# Side-chain changes in a minibinder against ribonuclease P protein

The target is the ribonuclease P protein component from Clostridiales Family XVII. Incertae Sedis.

Target sequence: MAQFQRLKRRADFGRVFRFGRTVGDRYMVLFILSNDGVASRIGFTTQRSAGSAVKRNRIRRRLRALFSLFAENVTPCGDLIILGKKPVLTEDWDRLVHSLHKLLVRAGCLKKQL

Starting minibinder: EPLPFEEAKSMIDVFIEIGGGIKSLKEEDGYFIVYFESGKRLRIPKKDIRSAAEFAEVVRKALRKQ

Predicted starting complex, target first:
Amino acid sequence: MAQFQRLKRRADFGRVFRFGRTVGDRYMVLFILSNDGVASRIGFTTQRSAGSAVKRNRIRRRLRALFSLFAENVTPCGDLIILGKKPVLTEDWDRLVHSLHKLLVRAGCLKKQL
Amino acid sequence: EPLPFEEAKSMIDVFIEIGGGIKSLKEEDGYFIVYFESGKRLRIPKKDIRSAAEFAEVVRKALRKQ
């Protein structure tokens, strides 16, 4: 995640959710708020309905690991938030990797590699 | 194919948790009905919404006008 800083503030999450664009599937939702492209930040979150604090923390940890597989190939796109849904807790790793790859392609956030 | 209600509700629940301004979502007679905290409502024909991204964009635009 060398080119991405972490989103920290609740207000920054809210701004991305309110004004950003969205792609998603049954596992994850990506929220993208473009800026004029200089700094990129990444945030990881989940829904309260996904479970206990322990379960929600596990989802965030899995999302961080998933994103790390793509971080060098993600085009700087402003602020990016990945929200993980409950199935992220238990789903097969390769399916989660495929899901995030597809979402990043749909969001236009991957460097040209095809 | 129209967006299933459960997917629309999942997206609305996210907006409620993090952004506020939305009271609830219902579906009626081929429409999604978004009720805002302002007291206004937004009626969206289901036929116009094919993805969660399209739904979220319509909802975000309406929220900015509140």
């Amino acid at each position: 995640m060398a080119q991405f800083q972490r989103l920290k503030r609740r207000a920054d999450f809210g701004r991305v959710f309110r004004f950003g664009r969205t792609v998603g599937d049954r596992y994850m939702v990506l929220f993208i708020l473009s800026n004029d492209g200089v700094a990129s930040r990444i945030g990881f979150t989940t829904q309260r309905s996904a479970g206990s604090a322990v379960k929600r923390n596990r989802i965030r940890r899995r999302l961080r690991a998933l994103f790390s597989l793509f971080a060098e190939n993600v085009t700087p796109c402003g602020d990016l938030i990945i929200l993980g849904k409950k199935p992220v807790l238990t789903e097969d790793w390769d399916r989660l990797v495929h899901s995030l790859h597809k979402l990043l392609v749909r969001a236009g956030c991957l460097k040209k590699q095809l | 194919e129209p967006l299933p209600f459960e997917e629309a509700k999942s997206m609305i629940d996210v907006f409620i948790e993090i952004g506020g301004g939305i009271k609830s979502l219902k579906e009626e007679d081929g429409y999604f009905i978004v009720y805002f905290e302002s007291g206004k409502r937004l009626r969206i024909p289901k036929k116009d919404i094919r993805s969660a991204a399209e739904f979220a964009e319509v909802v975000r635009k309406a929220l900015r006008k509140q």

All structures and outcomes here come from computation, with nothing measured in the laboratory.

## 1. E17T/R64V

The first candidate replaces two charged binder residues, E17 in helix 1 and R64 in helix 2, with shorter, uncharged ones. Neither has assignable contacts, because the starting design cannot be placed reliably on the target.

The candidate ranks worse and is dropped. Its placement is also uncertain, so contacts cannot explain the result. Threonine and valine both branch close to the backbone, which may strain the helices.

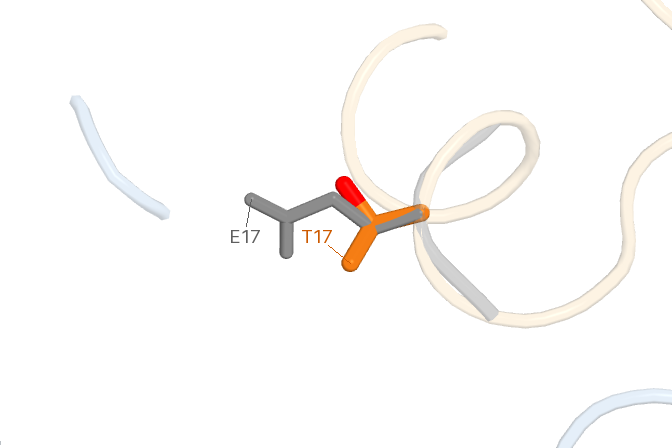
E17T, with the old binder laid onto the new pose, the old side chain gray and the new one orange; target residues, blue in close-ups, are too distant to appear. In every panel, a dashed line is a polar contact in that particular model; the text follows the consensus of the predictions, so the two can differ.

## 2. A52Q

Again from the starting design, the binder's A52 in helix 2, which has no reliable contacts, becomes a longer, polar glutamine.

This candidate comes out ahead in the prediction and becomes the best design so far. The binder now has a defined position, with Q52 hydrogen bonding to the target's loop residues Q47 and K85. An amide can both donate and accept hydrogen bonds, so it plausibly supplies an anchor that a methyl group cannot.

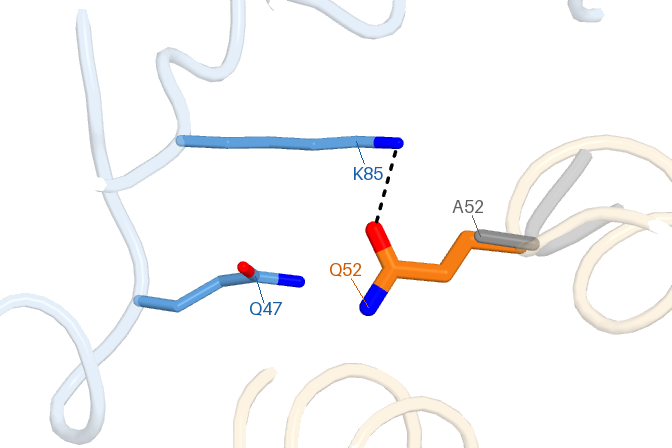
A52Q beside target Q47 and K85, with the old binder laid onto the new pose.

## 3. G20W

With Q52 retained, the binder's loop residue G20 becomes tryptophan. The glycine makes a backbone hydrogen bond to target R18.

The calculation strongly disfavors the mutation, and glycine stays. The candidate no longer settles convincingly on the target. The loop probably lies too close to the target's helix to accommodate an indole ring.

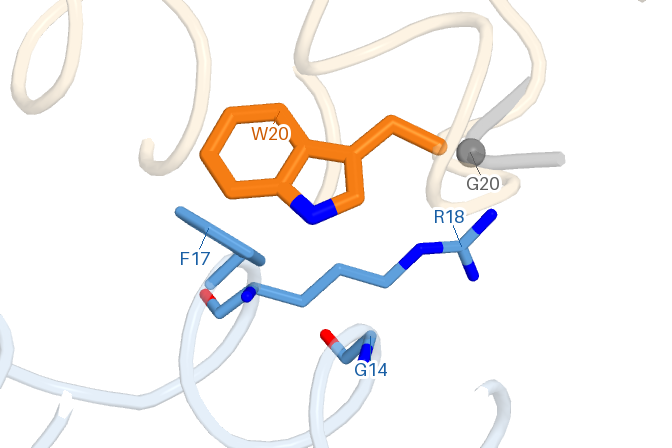
G20W laid onto the earlier design's pose, with target G14, F17 and R18.

## 4. G20Y

Tyrosine now replaces the same binder glycine, whose backbone bonds to target R18.

The candidate ranks worse and is set aside, although the setback is smaller than with tryptophan. Again, no dependable binding arrangement emerges, suggesting that even a single aromatic ring crowds this loop.

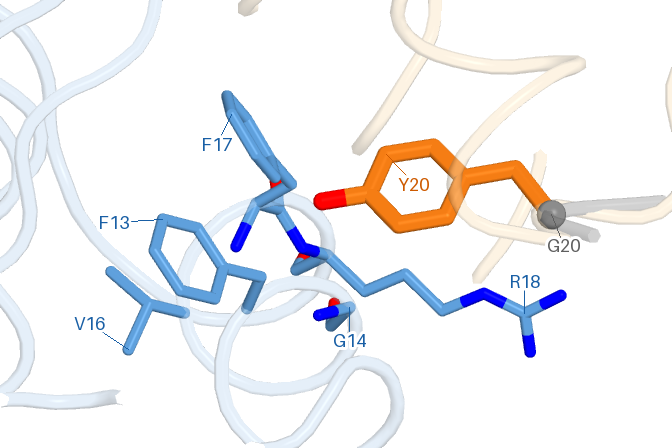
G20Y laid onto the earlier design's pose, with target F13, G14, V16, F17 and R18.

## 5. R60M

The binder's R60, in helix 2, becomes methionine. The arginine lies against target F17, R18, F19 and G20 and hydrogen bonds to the backbone of that glycine.

The candidate ranks far better, so the best design so far now carries A52Q/R60M. M60 gives up the hydrogen bond, keeps contact with target F17 and G20, and reaches the strand residues R21, T22 and F31. Helix 1 also engages further: binder F15 meets target F31, binder I18 meets target T45, and binder I16 forms a backbone hydrogen bond to target R10.

A flexible, nonpolar side chain likely fits near the two target phenylalanines better than a charged one, letting the whole binder settle in.

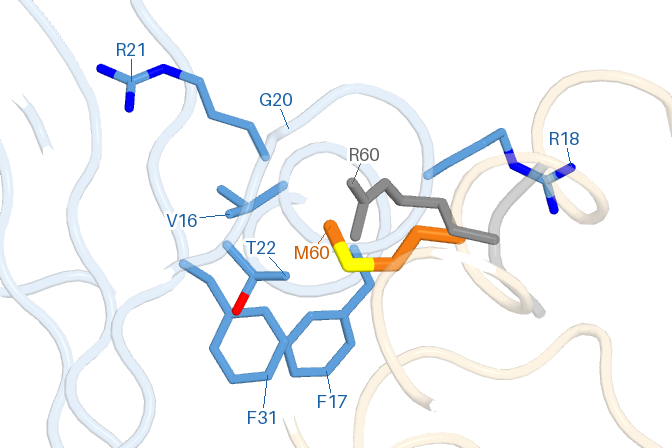
R60M among target V16, F17, R18, G20, R21, T22 and F31.

## 6. Q52K/E57K

Two lysines enter the binder's helix 2. They replace Q52, which hydrogen bonds to target Q47 and K85, and E57, which rests on target T22 and bonds to its backbone.

The pair is predicted to be severely damaging and is discarded. The binder adopts a different pose, in which K52 contacts target D92, W93 and D94, forming salt bridges with both aspartates, while K57 only grazes target L69. Added positive charge may suit the original site poorly, given its many basic residues. New salt bridges do not by themselves signal an improvement.

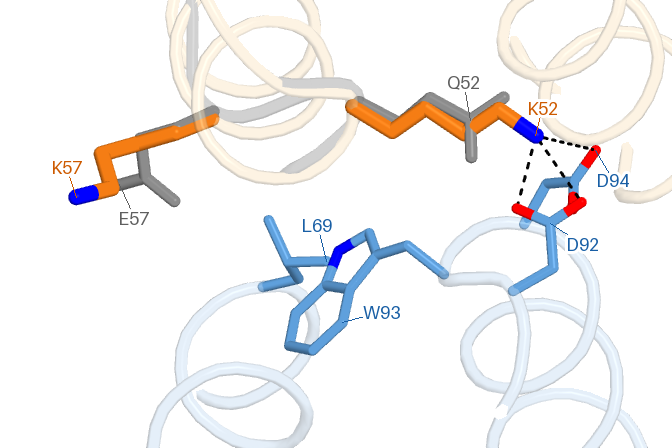
Q52K/E57K with target L69, D92, W93 and D94, the old binder laid onto the new pose.

## 7. M60F

Phenylalanine replaces the binder's M60, which sits among target F17, G20, R21, T22 and F31.

This candidate falls far behind in the prediction, so methionine is kept. F60 touches only target F17 and R18. The binder also loses the hydrogen bonds from I16 to target R10 and from E57 to target T22, along with the contact between I18 and target T45. Hydrophobicity alone seems insufficient: a rigid ring apparently cannot follow methionine's path toward the strands.

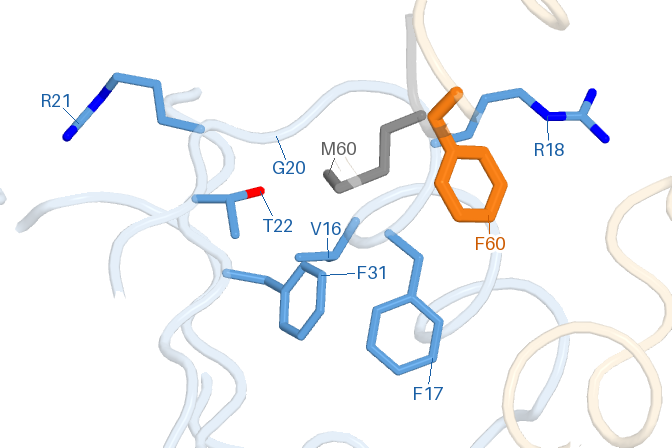
M60F with target V16, F17, R18, G20, R21, T22 and F31.

## 8. Q52S

The binder's Q52, the hydrogen bond partner of target Q47 and K85, is shortened to serine.

The mutation is predicted to be tolerated, but without a gain Q52 remains. S52 bonds only to target K85, and binder I16 loses its backbone bond to target R10. A small polar group may therefore be enough here, and neither lost bond appears essential.

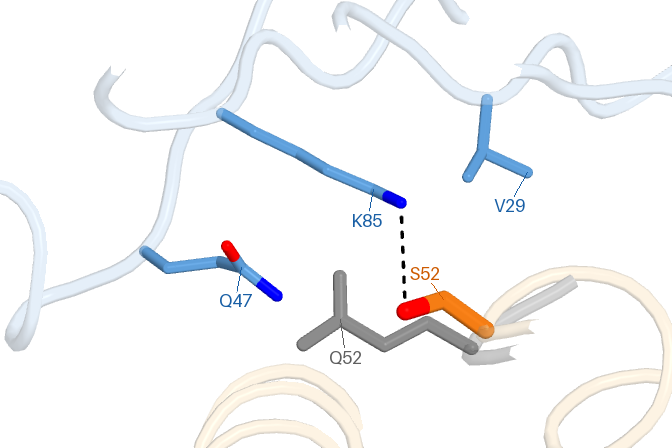
Q52S with target V29, Q47 and K85.

## 9. G20Q

Glutamine takes the place of the binder's G20, which in the best design so far only brushes target R10.

The candidate ranks far worse and is not kept. Its position on the target becomes uncertain. Since a flexible, polar side chain fares poorly just as the aromatics do, the likely problem is size or altered loop shape.

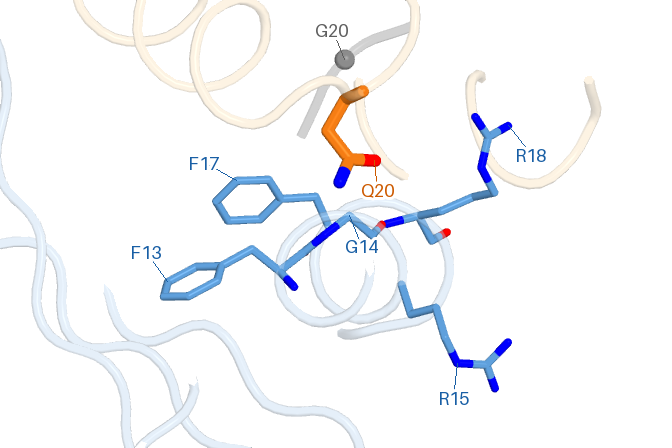
G20Q laid onto the earlier design's pose, with target F13, G14, R15, F17 and R18.

## 10. E17D

The binder's E17 becomes aspartate, shorter by one methylene. The glutamate makes a backbone hydrogen bond to target R10 and a salt bridge with target R48.

The two designs come out about level, and E17 stays. D17 preserves both interactions, while binder D13 gains packing and a salt bridge with target R48. Either acid seems able to serve this arginine, and the extra pairing brings no evident benefit.

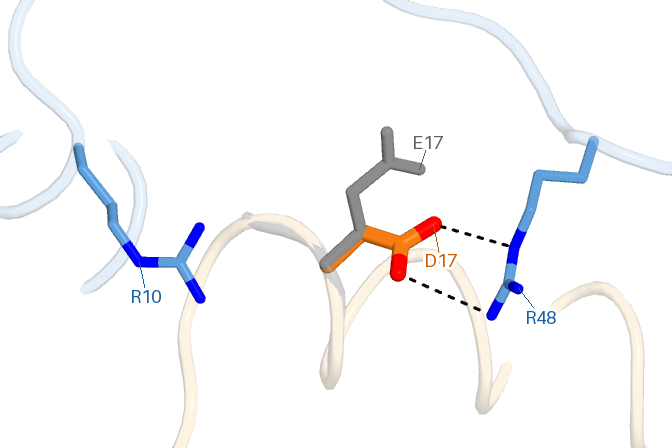
E17D beside target R10 and R48.

## 11. I16Y

In helix 1, the binder's I16 becomes tyrosine. Its link to the target is a backbone hydrogen bond with R10.

The calculation has no clear preference, so isoleucine is retained. Y16 keeps the bond, and packing appears between binder E17 and target R48 and between binder L63 and target F17. Because position 16 interacts through its main chain, side-chain identity probably matters little.

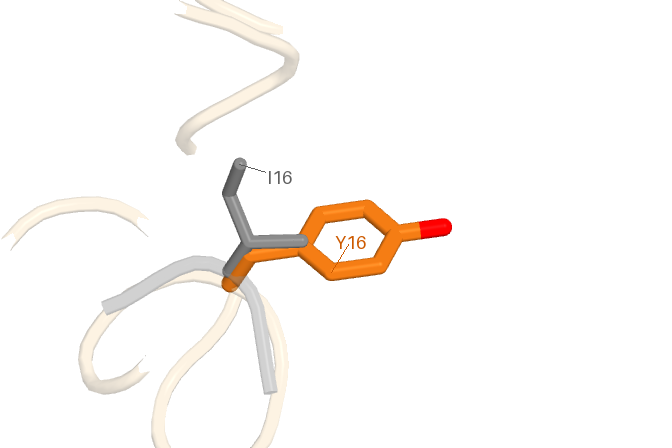
I16Y, with no target residue near enough to be drawn.

## 12. Q52K/M60W

This candidate puts lysine at binder position 52 and tryptophan at 60. Beforehand, Q52 bonds to target Q47 and K85, and M60 nestles against target F17, G20, R21, T22 and F31.

The combination is heavily disfavored by the calculation and goes no further. No trustworthy pose remains. Lysine could be repelled by target K85, and tryptophan could share phenylalanine's difficulty in fitting, but their contributions cannot be separated.

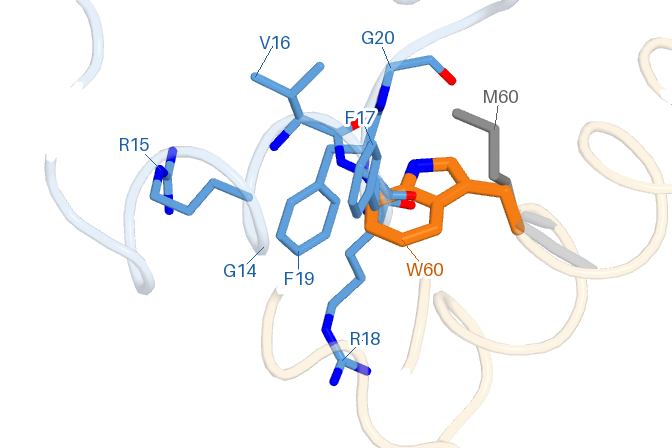
M60W laid onto the earlier design's pose, with target G14, R15, V16, F17, R18, F19 and G20.

## 13. E17Q/Q66R

The binder's E17 becomes a neutral glutamine and its terminal Q66 becomes arginine. E17 pairs with target R48 and makes a backbone bond to target R10, while Q66 has only a glancing contact with target R18.

The candidate comes out far behind and is dropped. Q17 keeps the backbone bond but loses the salt bridge. R66 brings positive charge close to target R18, and binder L63 no longer rests on that residue. Both lost attraction and added repulsion may contribute.

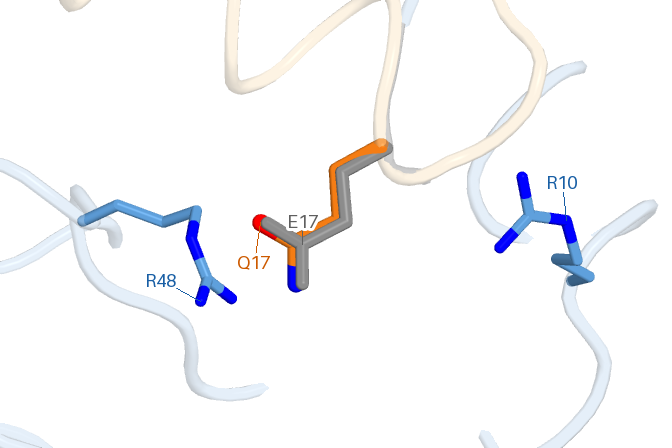
E17Q beside target R10 and R48.

## 14. G19M/R64W

Methionine replaces the binder's loop residue G19, and tryptophan replaces R64. The glycine lightly touches target G14 and F17. The arginine lies along target R18 and F19 and hydrogen bonds to the backbones of target R18 and G20.

Together these mutations are predicted to be very damaging, and neither is adopted. The binder can no longer be positioned with confidence. Crowding at the loop and removal of arginine's hydrogen bonds are both plausible causes.

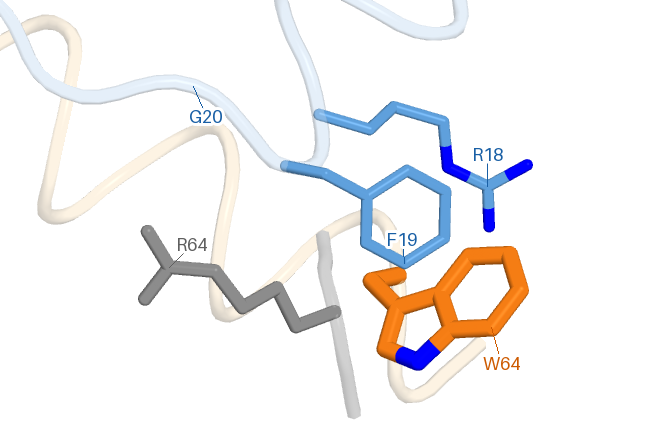
R64W with target R18, F19 and G20.

## 15. R64T

Here the binder's R64 alone changes, to threonine. The arginine contacts target R18 and F19 and bonds to the target backbone at R18 and G20.

The candidate ranks worse, leaving R64 in place. T64 still touches target F19 and bonds to the backbone of target R18, but loses the packing against R18 and the bond to target G20. Threonine is probably too short to span this end of the target's helix.

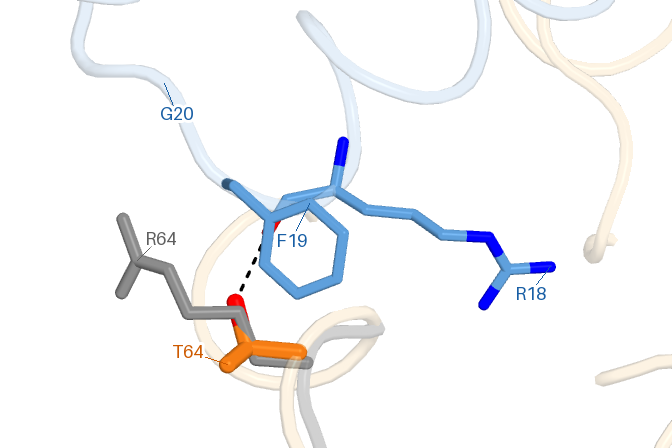
R64T with target R18, F19 and G20.

## 16. I18F/G20A

The binder's I18, in helix 1, becomes phenylalanine, and its G20 becomes alanine. The isoleucine sits against target F13, F17 and T45, while the glycine scarcely reaches target R10.

The calculation favors this pair, and both mutations join the best design so far. F18 keeps isoleucine's partners and adds target R10, A20 makes a backbone hydrogen bond to target R18, and binder A53 gains contact with target G24. In exchange, the binder loses the I16 bond to target R10, the E17 salt bridge with target R48 and the E57 bond to target T22.

The new ring may fill the aromatic patch more fully, and alanine may be small enough to fit where larger residues do not. Neither mutation is tested alone, so the credit belongs to the pair.

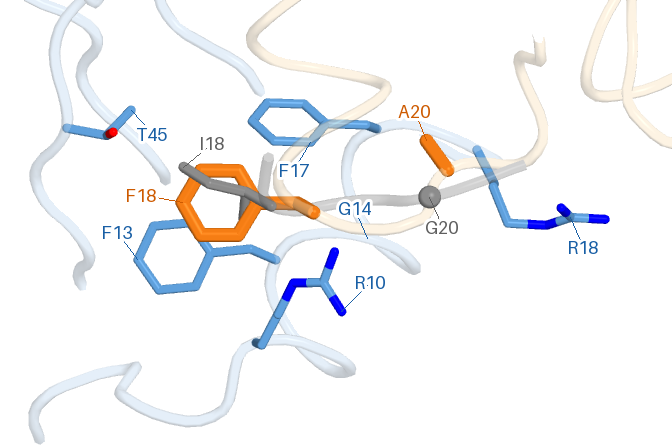
I18F/G20A with target R10, F13, G14, F17, R18 and T45.

## The resulting design

The best design overall carries I18F/G20A/A52Q/R60M. It ranks far better than the start, and its interface is predicted with confidence.

Final sequence: EPLPFEEAKSMIDVFIEFGAGIKSLKEEDGYFIVYFESGKRLRIPKKDIRSQAEFAEVVMKALRKQ

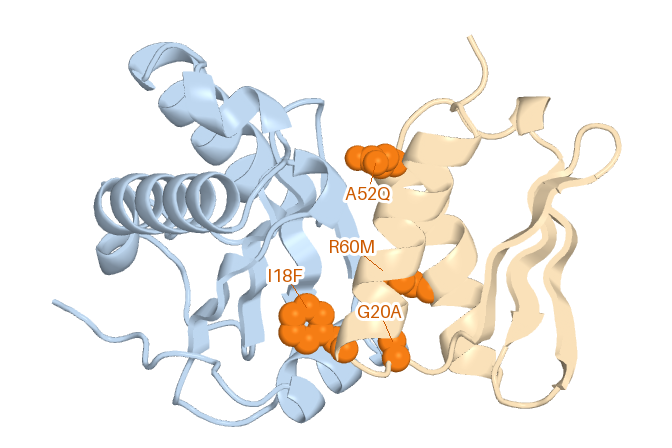
The final complex, with the target pale blue, the binder pale orange and the side chains that differ from the start as orange spheres.

## What this target wants from a binder

The predictions favor a nonpolar core around target F17. The clearest preference is for flexible methionine at binder position 60, reaching toward target T22 and F31; arginine and phenylalanine both rank far below it. From helix 1, binder V14, F15 and F18 also gather around target F17, with F18 extending to target F13 and T45, while binder M11 and V14 cover target L83.

Around this core, the predictions favor polar anchors. Binder position 52 does well with a neutral hydrogen bonding residue, glutamine or serine, facing target K85. Position 64 prefers a long arginine that reaches the backbone of target G20. Binder S10 bonds to target S49, and binder A53, E57 and L63 add packing, though none of these is varied alone. Position 17 accepts either acid, and position 16 takes isoleucine or tyrosine.

Binder position 20 is best kept small, as glycine or as alanine alongside F18. The changes to avoid are larger side chains there, rigid rings at 60 and a short residue at 64. Added positive charge facing this basic surface also looks unfavorable, although that evidence comes only from paired mutations.